# Substitutions in a nanobody against a DUF4864 protein

The starting design was a 117-residue nanobody (VHH) modelled against a DUF4864 domain-containing protein from Hwanghaeella grinnelliae. All structures and outcomes here come from prediction, not measurement, and real binding may differ.

Target sequence: MRKRPRPGPFSVPVDEKGKVMTRIPAFSRLHAPTLTILILAACLAGLPRAGQAQTAEQQAAIVTVIESQLNAFRRNDGPGAYGFAAPNIRTIFPTAEVFMDMVRGGYGFLIDPAAVEFLDVRAKGGDLYQAVRVIDRDGKRRIAIYQMERQEDGTWKIAAVYITEDPDAAV

Starting design: QVQLQESGGGLVQPGGSLRLSCAASGSITDRDMVGWYRQAPGKQREPVAISLSEDRTYYAEPVKGRFTISRDNAQNKVYLQMNSLKPEDTAVYYCWLFSRSSIRYSWGQGTQVTVSS

Here is the predicted structure of the unmutated complex.
């Protein structure tokens, strides 16, 4: 048996109850349980290089891709929405029709949500993981983690979308 | 955690037929997507046939008219009837299931199909 190909947006390495997005409280809040150590680590490490992987330009690019796909869903533009999918998704779902059938059946809450809020982004393994809070028309809240893959031409595509419960489920 | 087990692969002459079977350890509902994919040596895995629902099916262009996917949801089985086989059909064939309710997929372990004279 060869390596199993990783399916796209419905491959979830995190259980339905697990935290999907690691907030960066250690990076954004340099609180020291041992004050001397944290101060020295910040000084010695300099500023974290997370800025290169999460620059304003990169974040704007992936937000634009995600928003563009959501807008395509709102317009019922299956081919447009499919165009933002990374190659691994297109291998599993070989046409826009097959892709949209999967979206309608499992990700229907992405097709005209009542609200969308872009949350933290995290770099891992060359990809960017953008957390997005989605509130559907019934007021139900979910966190969608978009795994964004940079293509050889420098553009970004959606390689996976992981769904978890919103830990702040109070409305 | 639906597990999938393929059977029915083997060696067949060009022009021959094979029927692949896939047994699922859990329920397959009418809404679930089920399919067959294949991977030839040195190539990427590719879709062969996908049953989107009981009424809607996708076939890859090279297999249209020769292959037929079917499902027996009552017995949790998926089939691929392969007719008029060609050497180009030689590959490992994988059963695939996407559960719409859990938003999860499963792959089988694969079964070898070899078409040669």
């Amino acid at each position: 048996m060869r390596k199993r190909p990783r399916p796209g947006p419905f491959s979830v390495p995190v259980d339905e109850k697990g935290k999907v997005m690691t907030r960066i409280p250690a990076f954004s809040r340099l609180h020291a349980p041992t004050l001397t150590i944290l101060i020295l680590a910040a000084c010695l490490a300099g500023l974290p290089r997370a800025g290169q992987a999460q620059t304003a330009e990169q974040q704007a690019a992936i937000v634009t891709v995600i928003e563009s796909q959501l807008n395509a869903f709102r317009r019922n533009d299956g081919p447009g929405a499919y165009g933002f999918a990374a190659p691994n998704i297109r291998t599993i779902f070989p046409t826009a029709e097959v892709f949209m059938d999967m979206v309608r059946g499992g990700y229907g809450f992405l097709i005209d949500p009542a609200a969308v809020e872009f949350l933290d982004v995290r770099a891992k393994g060359g990809d960017l993981y953008q957390a997005v809070r989605v509130i559907d028309r019934d007021g139900k809240r979910r966190i969608a983690i978009y795994q964004m893959e940079r293509q050889e031409d420098g553009t970004w595509k959606i390689a996976a979308v992981y769904i978890t419960e919103d830990p702040d489920a109070a409305v | 955690q639906v597990q999938l087990q393929e059977s029915g692969g083997g060696l067949v002459q060009p022009g021959g037929s094979l029927r692949l079977s896939c047994a699922a350890s859990g329920s397959i509902t009418d809404r679930d997507m089920v399919g067959w994919y294949r991977q030839a040596p040195g190539k990427q895995r590719e879709p062969v046939a996908i049953s989107l629902s009981e009424d809607r099916t996708y076939y890859a262009e090279p297999v249209k008219g020769r292959f037929t996917i079917s499902r027996d949801n009552a017995q949790n089985k998926v089939y691929l009837q392969m007719n008029s086989l060609k050497p180009e059909d030689t590959a490992v064939y994988y059963c695939w299931l996407f559960s719409r309710s859990s938003i999860r997929y499963s792959w089988g372990q694969g079964t070898q199909v070899t078409v040669s004279s």

Residues are numbered sequentially along each chain, not by an antibody scheme.

The nanobody sat across a stretch of target helix and loop running from Ile92 to Tyr107. Its framework Tyr37 hydrogen-bonded to the backbone of target Ile92, while Pro47 and CDR2 Ile50 rested on target Pro94. Also in CDR2, Leu52 met target Val98, Tyr58 covered target Pro94, Thr95 and Val98, and Arg56 formed a salt bridge with target Asp101. CDR1 Met33 and CDR3 Trp96 and Phe98 lay over target Ile92, Phe93 and Met102. Further along CDR3, Arg100 paired with target Asp101, Ile103 touched target Phe10, Gly106 and Tyr107, and Tyr105 reached target Pro7.

Each design was made from, and compared with, the best so far, called the parent sequence.

## Tyr58Asp

Tyr58Asp was predicted to destabilize the complex severely. The binder's tyrosine had covered target Pro94, Thr95 and Val98, and with aspartate no reliable pose emerged. A short, charged side chain probably could not replace a broad ring on this largely nonpolar patch.

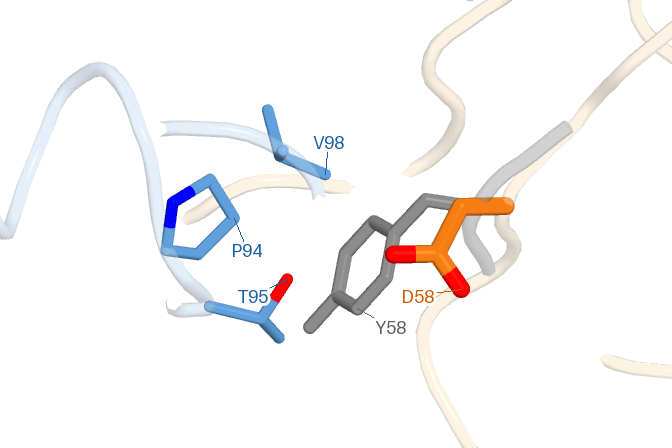
Tyr58Asp beside target Pro94, Thr95 and Val98, with the old side chain gray, the new one orange and target residues blue. In every panel, a dashed line is a polar contact in that particular model; the text goes by what most predictions agree on, which may be fewer bonds.

## Tyr58His + Phe98Val

Tyr58His + Phe98Val gave a far poorer predicted binder, which could not be placed with confidence. Histidine offered a smaller, more polar ring to the patch around target Pro94, and valine had less reach than the phenylalanine that had met target Met102. Either could have been responsible.

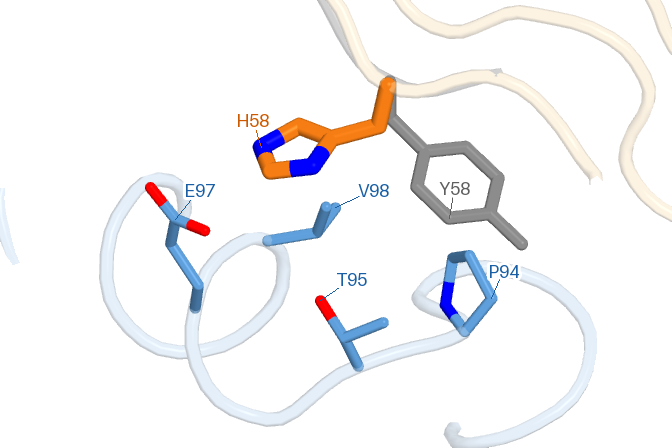
Tyr58His, overlaid on the parent's pose, near target Pro94, Thr95, Glu97 and Val98.

## Tyr58Leu + Arg104Tyr

Tyr58Leu + Arg104Tyr was predicted to be very damaging, and the binding geometry became uncertain. Binder Arg104 had only grazed target Phe10 and Val12, so suspicion fell on position 58, where leucine kept the hydrophobicity but lacked a flat ring. The pairing left this unproven.

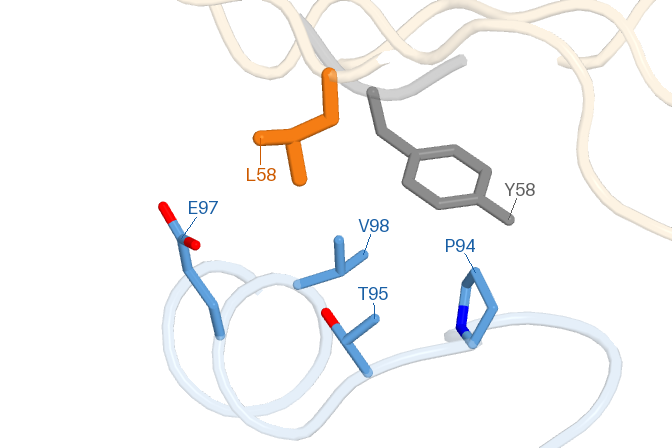
Tyr58Leu near target Pro94, Thr95, Glu97 and Val98.

## Leu52Phe + Arg56Leu

Leu52Phe + Arg56Leu was predicted to weaken binding greatly, leaving no dependable pose. Leucine could not keep binder Arg56's salt bridge to target Asp101, and phenylalanine may have crowded target Val98, where binder Leu52 had fitted.

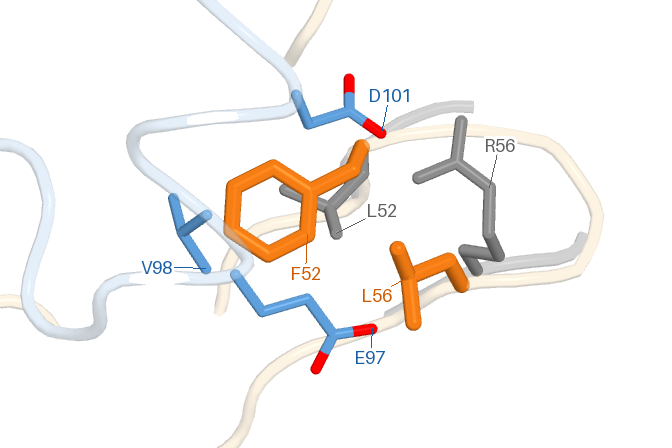
Leu52Phe + Arg56Leu, overlaid on the parent's pose, near target Glu97, Val98 and Asp101.

## Tyr58Arg + Tyr105Val

Tyr58Arg + Tyr105Val was also a much poorer predicted binder, with no settled placement. It removed the binder rings that had lain against target Pro94 and Pro7. A flexible, charged arginine plausibly suited the Pro94 patch badly, though valine's share was unknown. The starting design remained the parent sequence.

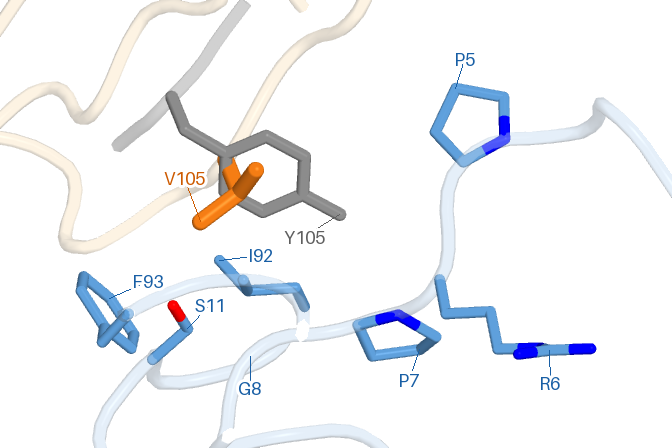
Tyr105Val among target Arg6, Pro7, Gly8, Ile92 and Phe93.

## Ile103Arg

Ile103Arg was predicted to strengthen binding and became the parent sequence. Isoleucine had touched target Phe10, Gly106 and Tyr107. Arginine hydrogen-bonded to the backbone of target Gly106 and lay against Tyr107, Phe109 and Ile163. Its long aliphatic stem and polar end probably let it combine packing with hydrogen bonding, outweighing the like charge of nearby target Arg142.

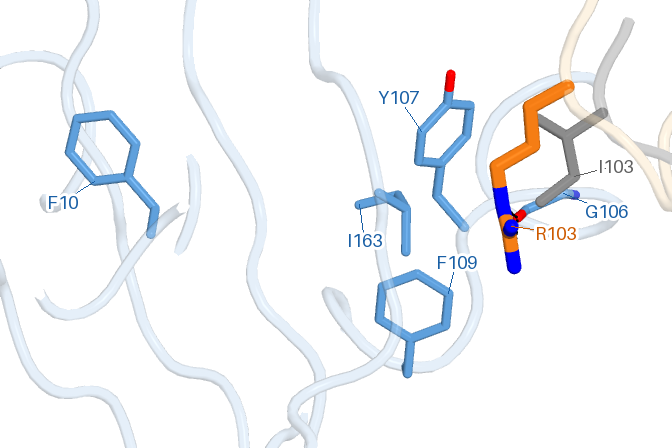
Ile103Arg with target Phe10, Gly106, Tyr107, Phe109 and Ile163.

## Arg100Tyr + Arg103Gln

Arg100Tyr + Arg103Gln was predicted to destabilize the complex. Binder Tyr100 rested on target Gly106, without arginine's salt bridge and backbone hydrogen bond to target Asp101. Binder Gln103 bonded to the backbone of target Ile163 but gave up arginine's packing and its bond to target Gly106. The pose moved, and binder Phe98 left target Met102, so the cost could not be assigned to one substitution.

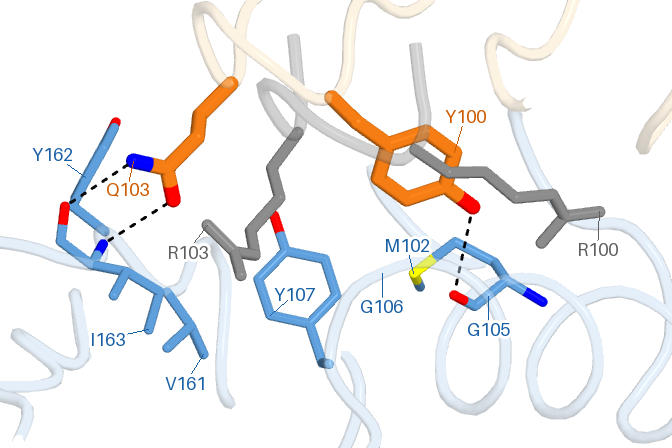
Arg100Tyr + Arg103Gln near target Met102, Gly105, Gly106, Tyr107 and Ile163.

## Tyr58Leu + Trp96Asp

Tyr58Leu + Trp96Asp was predicted to be highly damaging and yielded no trustworthy pose. The binder lost one ring from target Pro94 and Val98 and another from target Ile92 and Phe93. Aspartate would be costly to bury there, but Tyr58Leu had already appeared in a much poorer design.

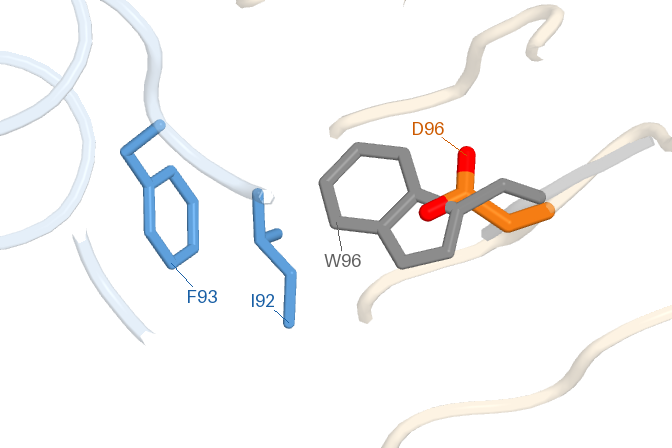
Trp96Asp, overlaid on the parent's pose, beside target Ile92 and Phe93.

## Arg100Tyr + Ser102Thr

Arg100Tyr + Ser102Thr gave a better predicted binder, and both substitutions were carried forward. In place of arginine's salt bridge, binder Tyr100 hydrogen-bonded to target Asp101 and lay over Gly105 and Gly106. Glycines leave the backbone exposed, which may suit a flat ring. Binder Met33 also gained contact with target Asp101, while position 102 made no lasting contact before or after.

Tyrosine was therefore the likelier contributor, although it was not isolated. Its earlier, poorer showing may have reflected the accompanying loss of binder Arg103.

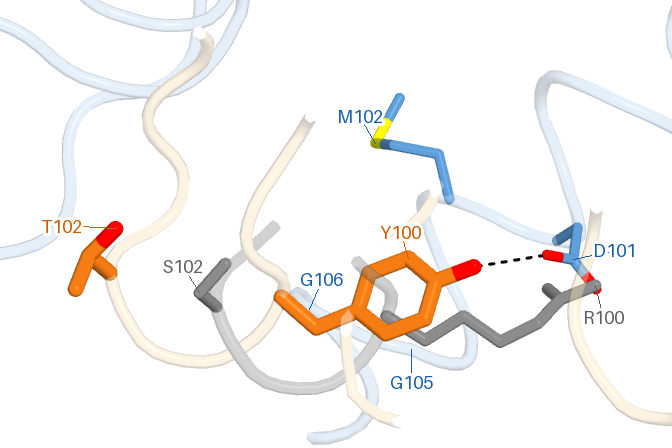
Arg100Tyr + Ser102Thr near target Asp101, Met102, Gly105 and Gly106.

## Thr102Ser + Arg104Gln

Thr102Ser + Arg104Gln was predicted to be tolerated, without a gain, and was not kept. Binder Arg104 had only brushed the target's N-terminal segment, and neither new residue held a contact. Both positions appeared to contribute little.

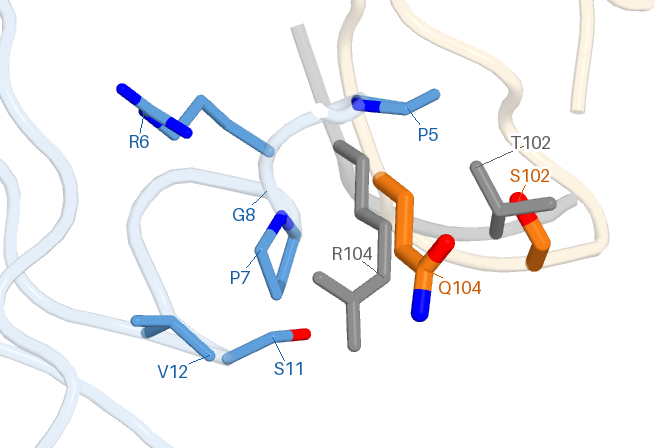
Thr102Ser + Arg104Gln near target Arg6, Pro7, Gly8, Ser11 and Val12.

## Arg104Lys

Arg104Lys left predicted binding about the same, so the parent sequence stood. Lysine preserved the charge and settled against target Pro7, which arginine had only skimmed. Binder Arg103 gained packing on target Gly106, while binder Tyr105 lost target Gly8 and Pro9, perhaps an even exchange.

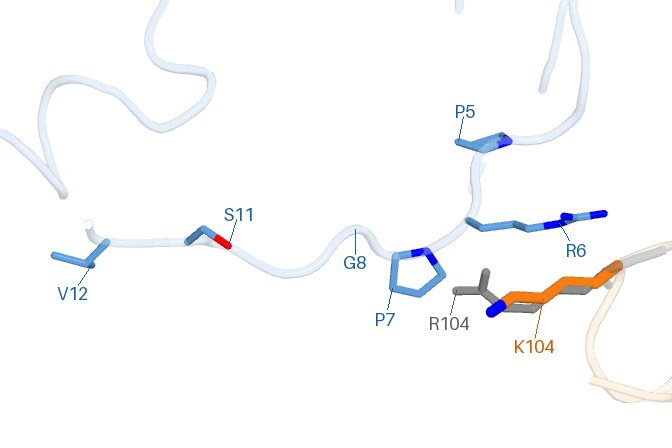
Arg104Lys near target Arg6, Pro7, Gly8, Ser11 and Val12.

## Trp96Tyr + Tyr105Ile

Trp96Tyr + Tyr105Ile was predicted to be roughly neutral and was not adopted. Binder Tyr96 only just reached target Ile92 and Phe93, where tryptophan had packed. Binder Ile105 kept target Ile92 but lost tyrosine's contacts with target Arg6, Gly8 and Pro9, including a backbone hydrogen bond to Arg6. Binder Arg103 again gained packing on target Gly106. The lost contacts seemed dispensable, at least in this combination.

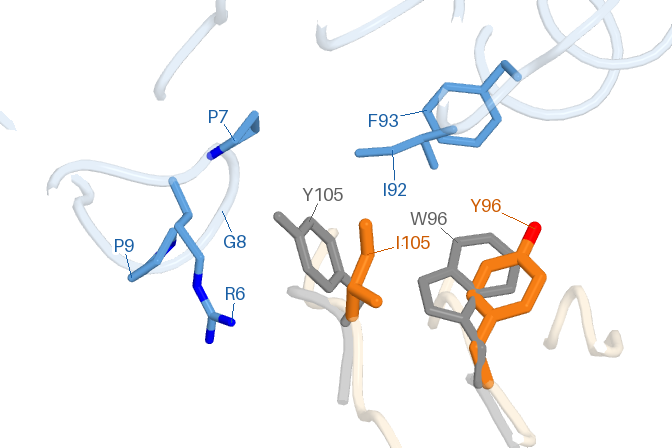
Trp96Tyr + Tyr105Ile with target Arg6, Gly8, Pro9, Ile92 and Phe93.

## Tyr58Phe + Tyr100Trp

Tyr58Phe + Tyr100Trp was predicted to weaken binding sharply. Binder Phe58 kept target Pro94 and Val98 but lost Thr95. Binder Trp100 spread across target Met102, Gly105, Gly106 and Tyr107, without the hydrogen bond to Asp101. Although binder Arg56 gained packing on target Asp101, binder Met33, Phe98 and Arg103 lost target Asp101, Met102 and Phe109, respectively. The missing hydroxyls or tryptophan's bulk could have been responsible.

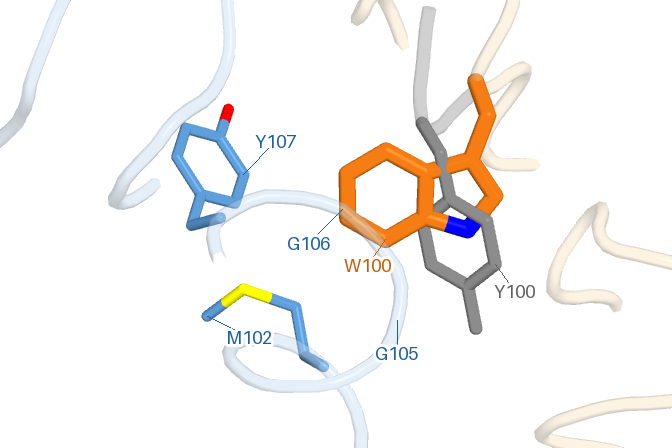
Tyr100Trp with target Met102, Gly105, Gly106 and Tyr107, the old binder overlaid on the new pose.

## Ile50Glu

Ile50Glu was predicted to destabilize the complex strongly, and no convincing pose was found. The binder's isoleucine had rested on target Pro94. Glutamate probably brought a charge to a nonpolar spot where nothing could compensate for stripping away its water.

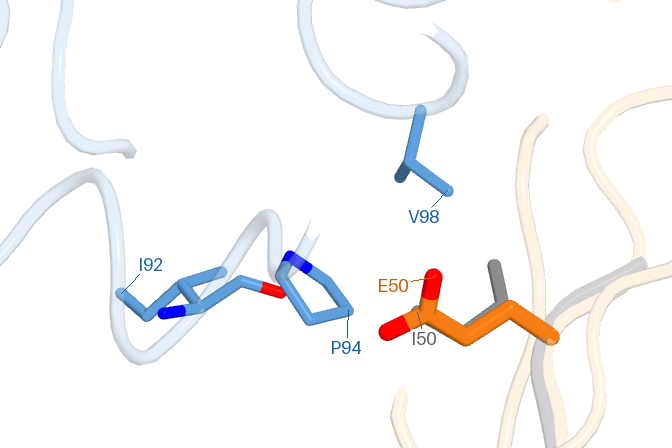
Ile50Glu, overlaid on the parent's pose, near target Ile92, Pro94 and Val98.

## Tyr105Phe

Tyr105Phe was predicted to be tolerated but no better, leaving the parent sequence unchanged. The binder's ring stayed on target Arg6 and Ile92, traded Gly8 and Pro9 for Pro7 and Phe93, and the backbone hydrogen bond to Arg6 disappeared. Neither that bond nor the hydroxyl seemed necessary.

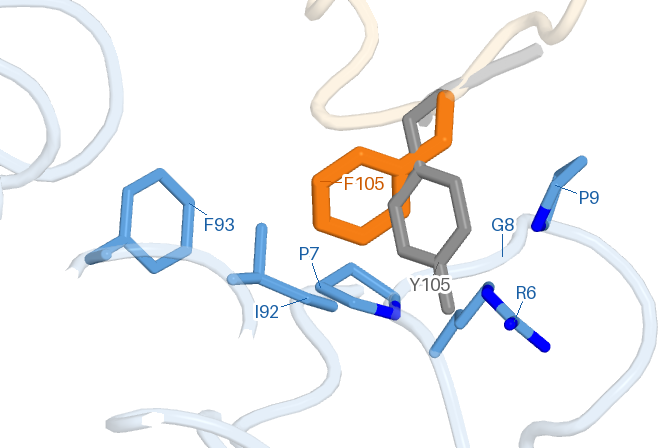
Tyr105Phe with target Arg6, Pro7, Gly8, Pro9, Ile92 and Phe93.

## Asp32Asn + Tyr105Gln

Asp32Asn + Tyr105Gln was predicted to be advantageous and became the parent sequence. Binder position 32 in CDR1 lost a negative charge but had no persistent target contact in either form. Binder Gln105 released the target's N-terminal segment and only grazed Ile92. Elsewhere, binder Phe98 gained target Phe93 and binder Arg103 packed against target Gly106. The benefit may have been indirect, since the substituted residues' own contacts did not explain it.

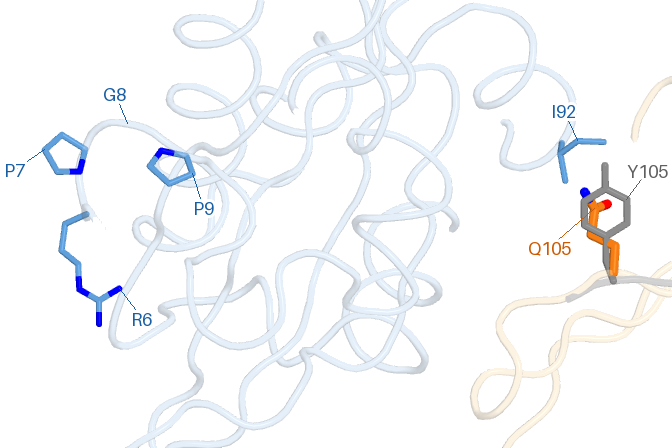
Tyr105Gln near target Arg6, Pro7, Gly8, Pro9 and Ile92.

## Arg56Ile + Arg103Tyr

Arg56Ile + Arg103Tyr gave a poorer predicted binder and was not kept. Binder Ile56 touched target Asp101 but could not form a salt bridge. Binder Tyr103 retained the hydrogen bond to the target's Gly106 backbone and the packing on Tyr107 and Ile163, though not on Gly106. As the pose shifted, binder Leu52 gained target Met102, but binder Met33 lost target Val98 and Asp101, and binder Ile50 lost target Pro94. The missing salt bridge was a plausible, unconfirmed cause.

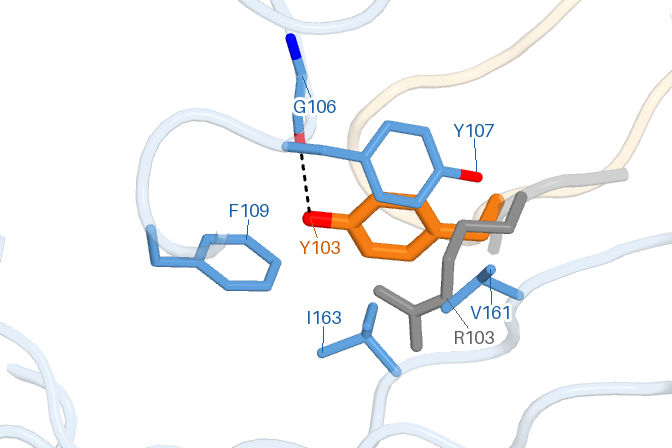
Arg103Tyr with target Gly106, Tyr107, Phe109 and Ile163, the old binder overlaid on the new pose.

## The final design

The best design carried Asp32Asn + Arg100Tyr + Ser102Thr + Ile103Arg + Tyr105Gln. It was a far better predicted binder than the start, with a confidently modelled interface. In it, binder Arg31 hydrogen-bonded to the backbone of target Gly105, and framework Trp107 met target Ile92. Binder Tyr100 still covered target Gly105 and Gly106, though its hydrogen bond to Asp101 was no longer seen.

Final design: QVQLQESGGGLVQPGGSLRLSCAASGSITDRNMVGWYRQAPGKQREPVAISLSEDRTYYAEPVKGRFTISRDNAQNKVYLQMNSLKPEDTAVYYCWLFSYSTRRQSWGQGTQVTVSS

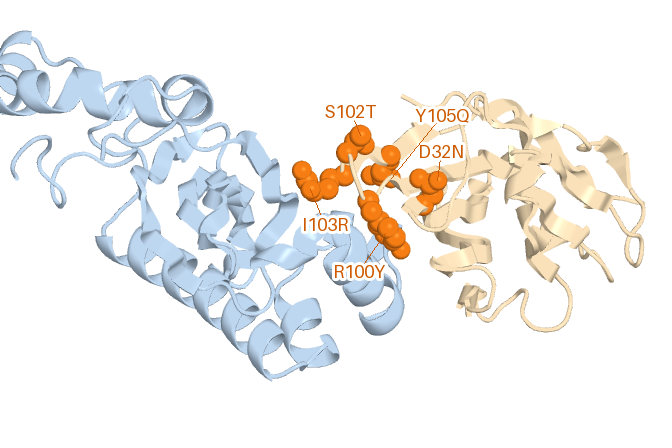
The whole final complex, with the target pale blue, the binder pale orange and side chains that differ from the start as orange spheres.

## What this target wants from a binder

The predictions favored nonpolar and aromatic cover for target Ile92, Phe93, Pro94, Val98 and Met102, supplied by binder Met33, Tyr37, Pro47, Ile50, Leu52, Tyr58, Trp96 and Phe98. Not all were tested, but the evidence was clearest for a hydrophobic side chain at 50 and tyrosine at 58. Every design that replaced Tyr58 fared far worse, although only aspartate was tried alone.

Around that core, they favored binder Arg56 opposite target Asp101, Tyr100 over the target's glycines, and Arg103 bonding to the target's Gly106 backbone while packing on Tyr107 and Ile163. Arg103 was the only gain shown in isolation. Binder positions 102, 104 and 105 accepted several side chains, and gripping the target's N-terminal segment appeared unnecessary.

The predictions argued most directly against acidic side chains facing target Pro94. With less certainty, because the substitutions came in pairs, they also disfavored aspartate at binder position 96, tryptophan at 100, and the loss of either Arg56 or Arg103.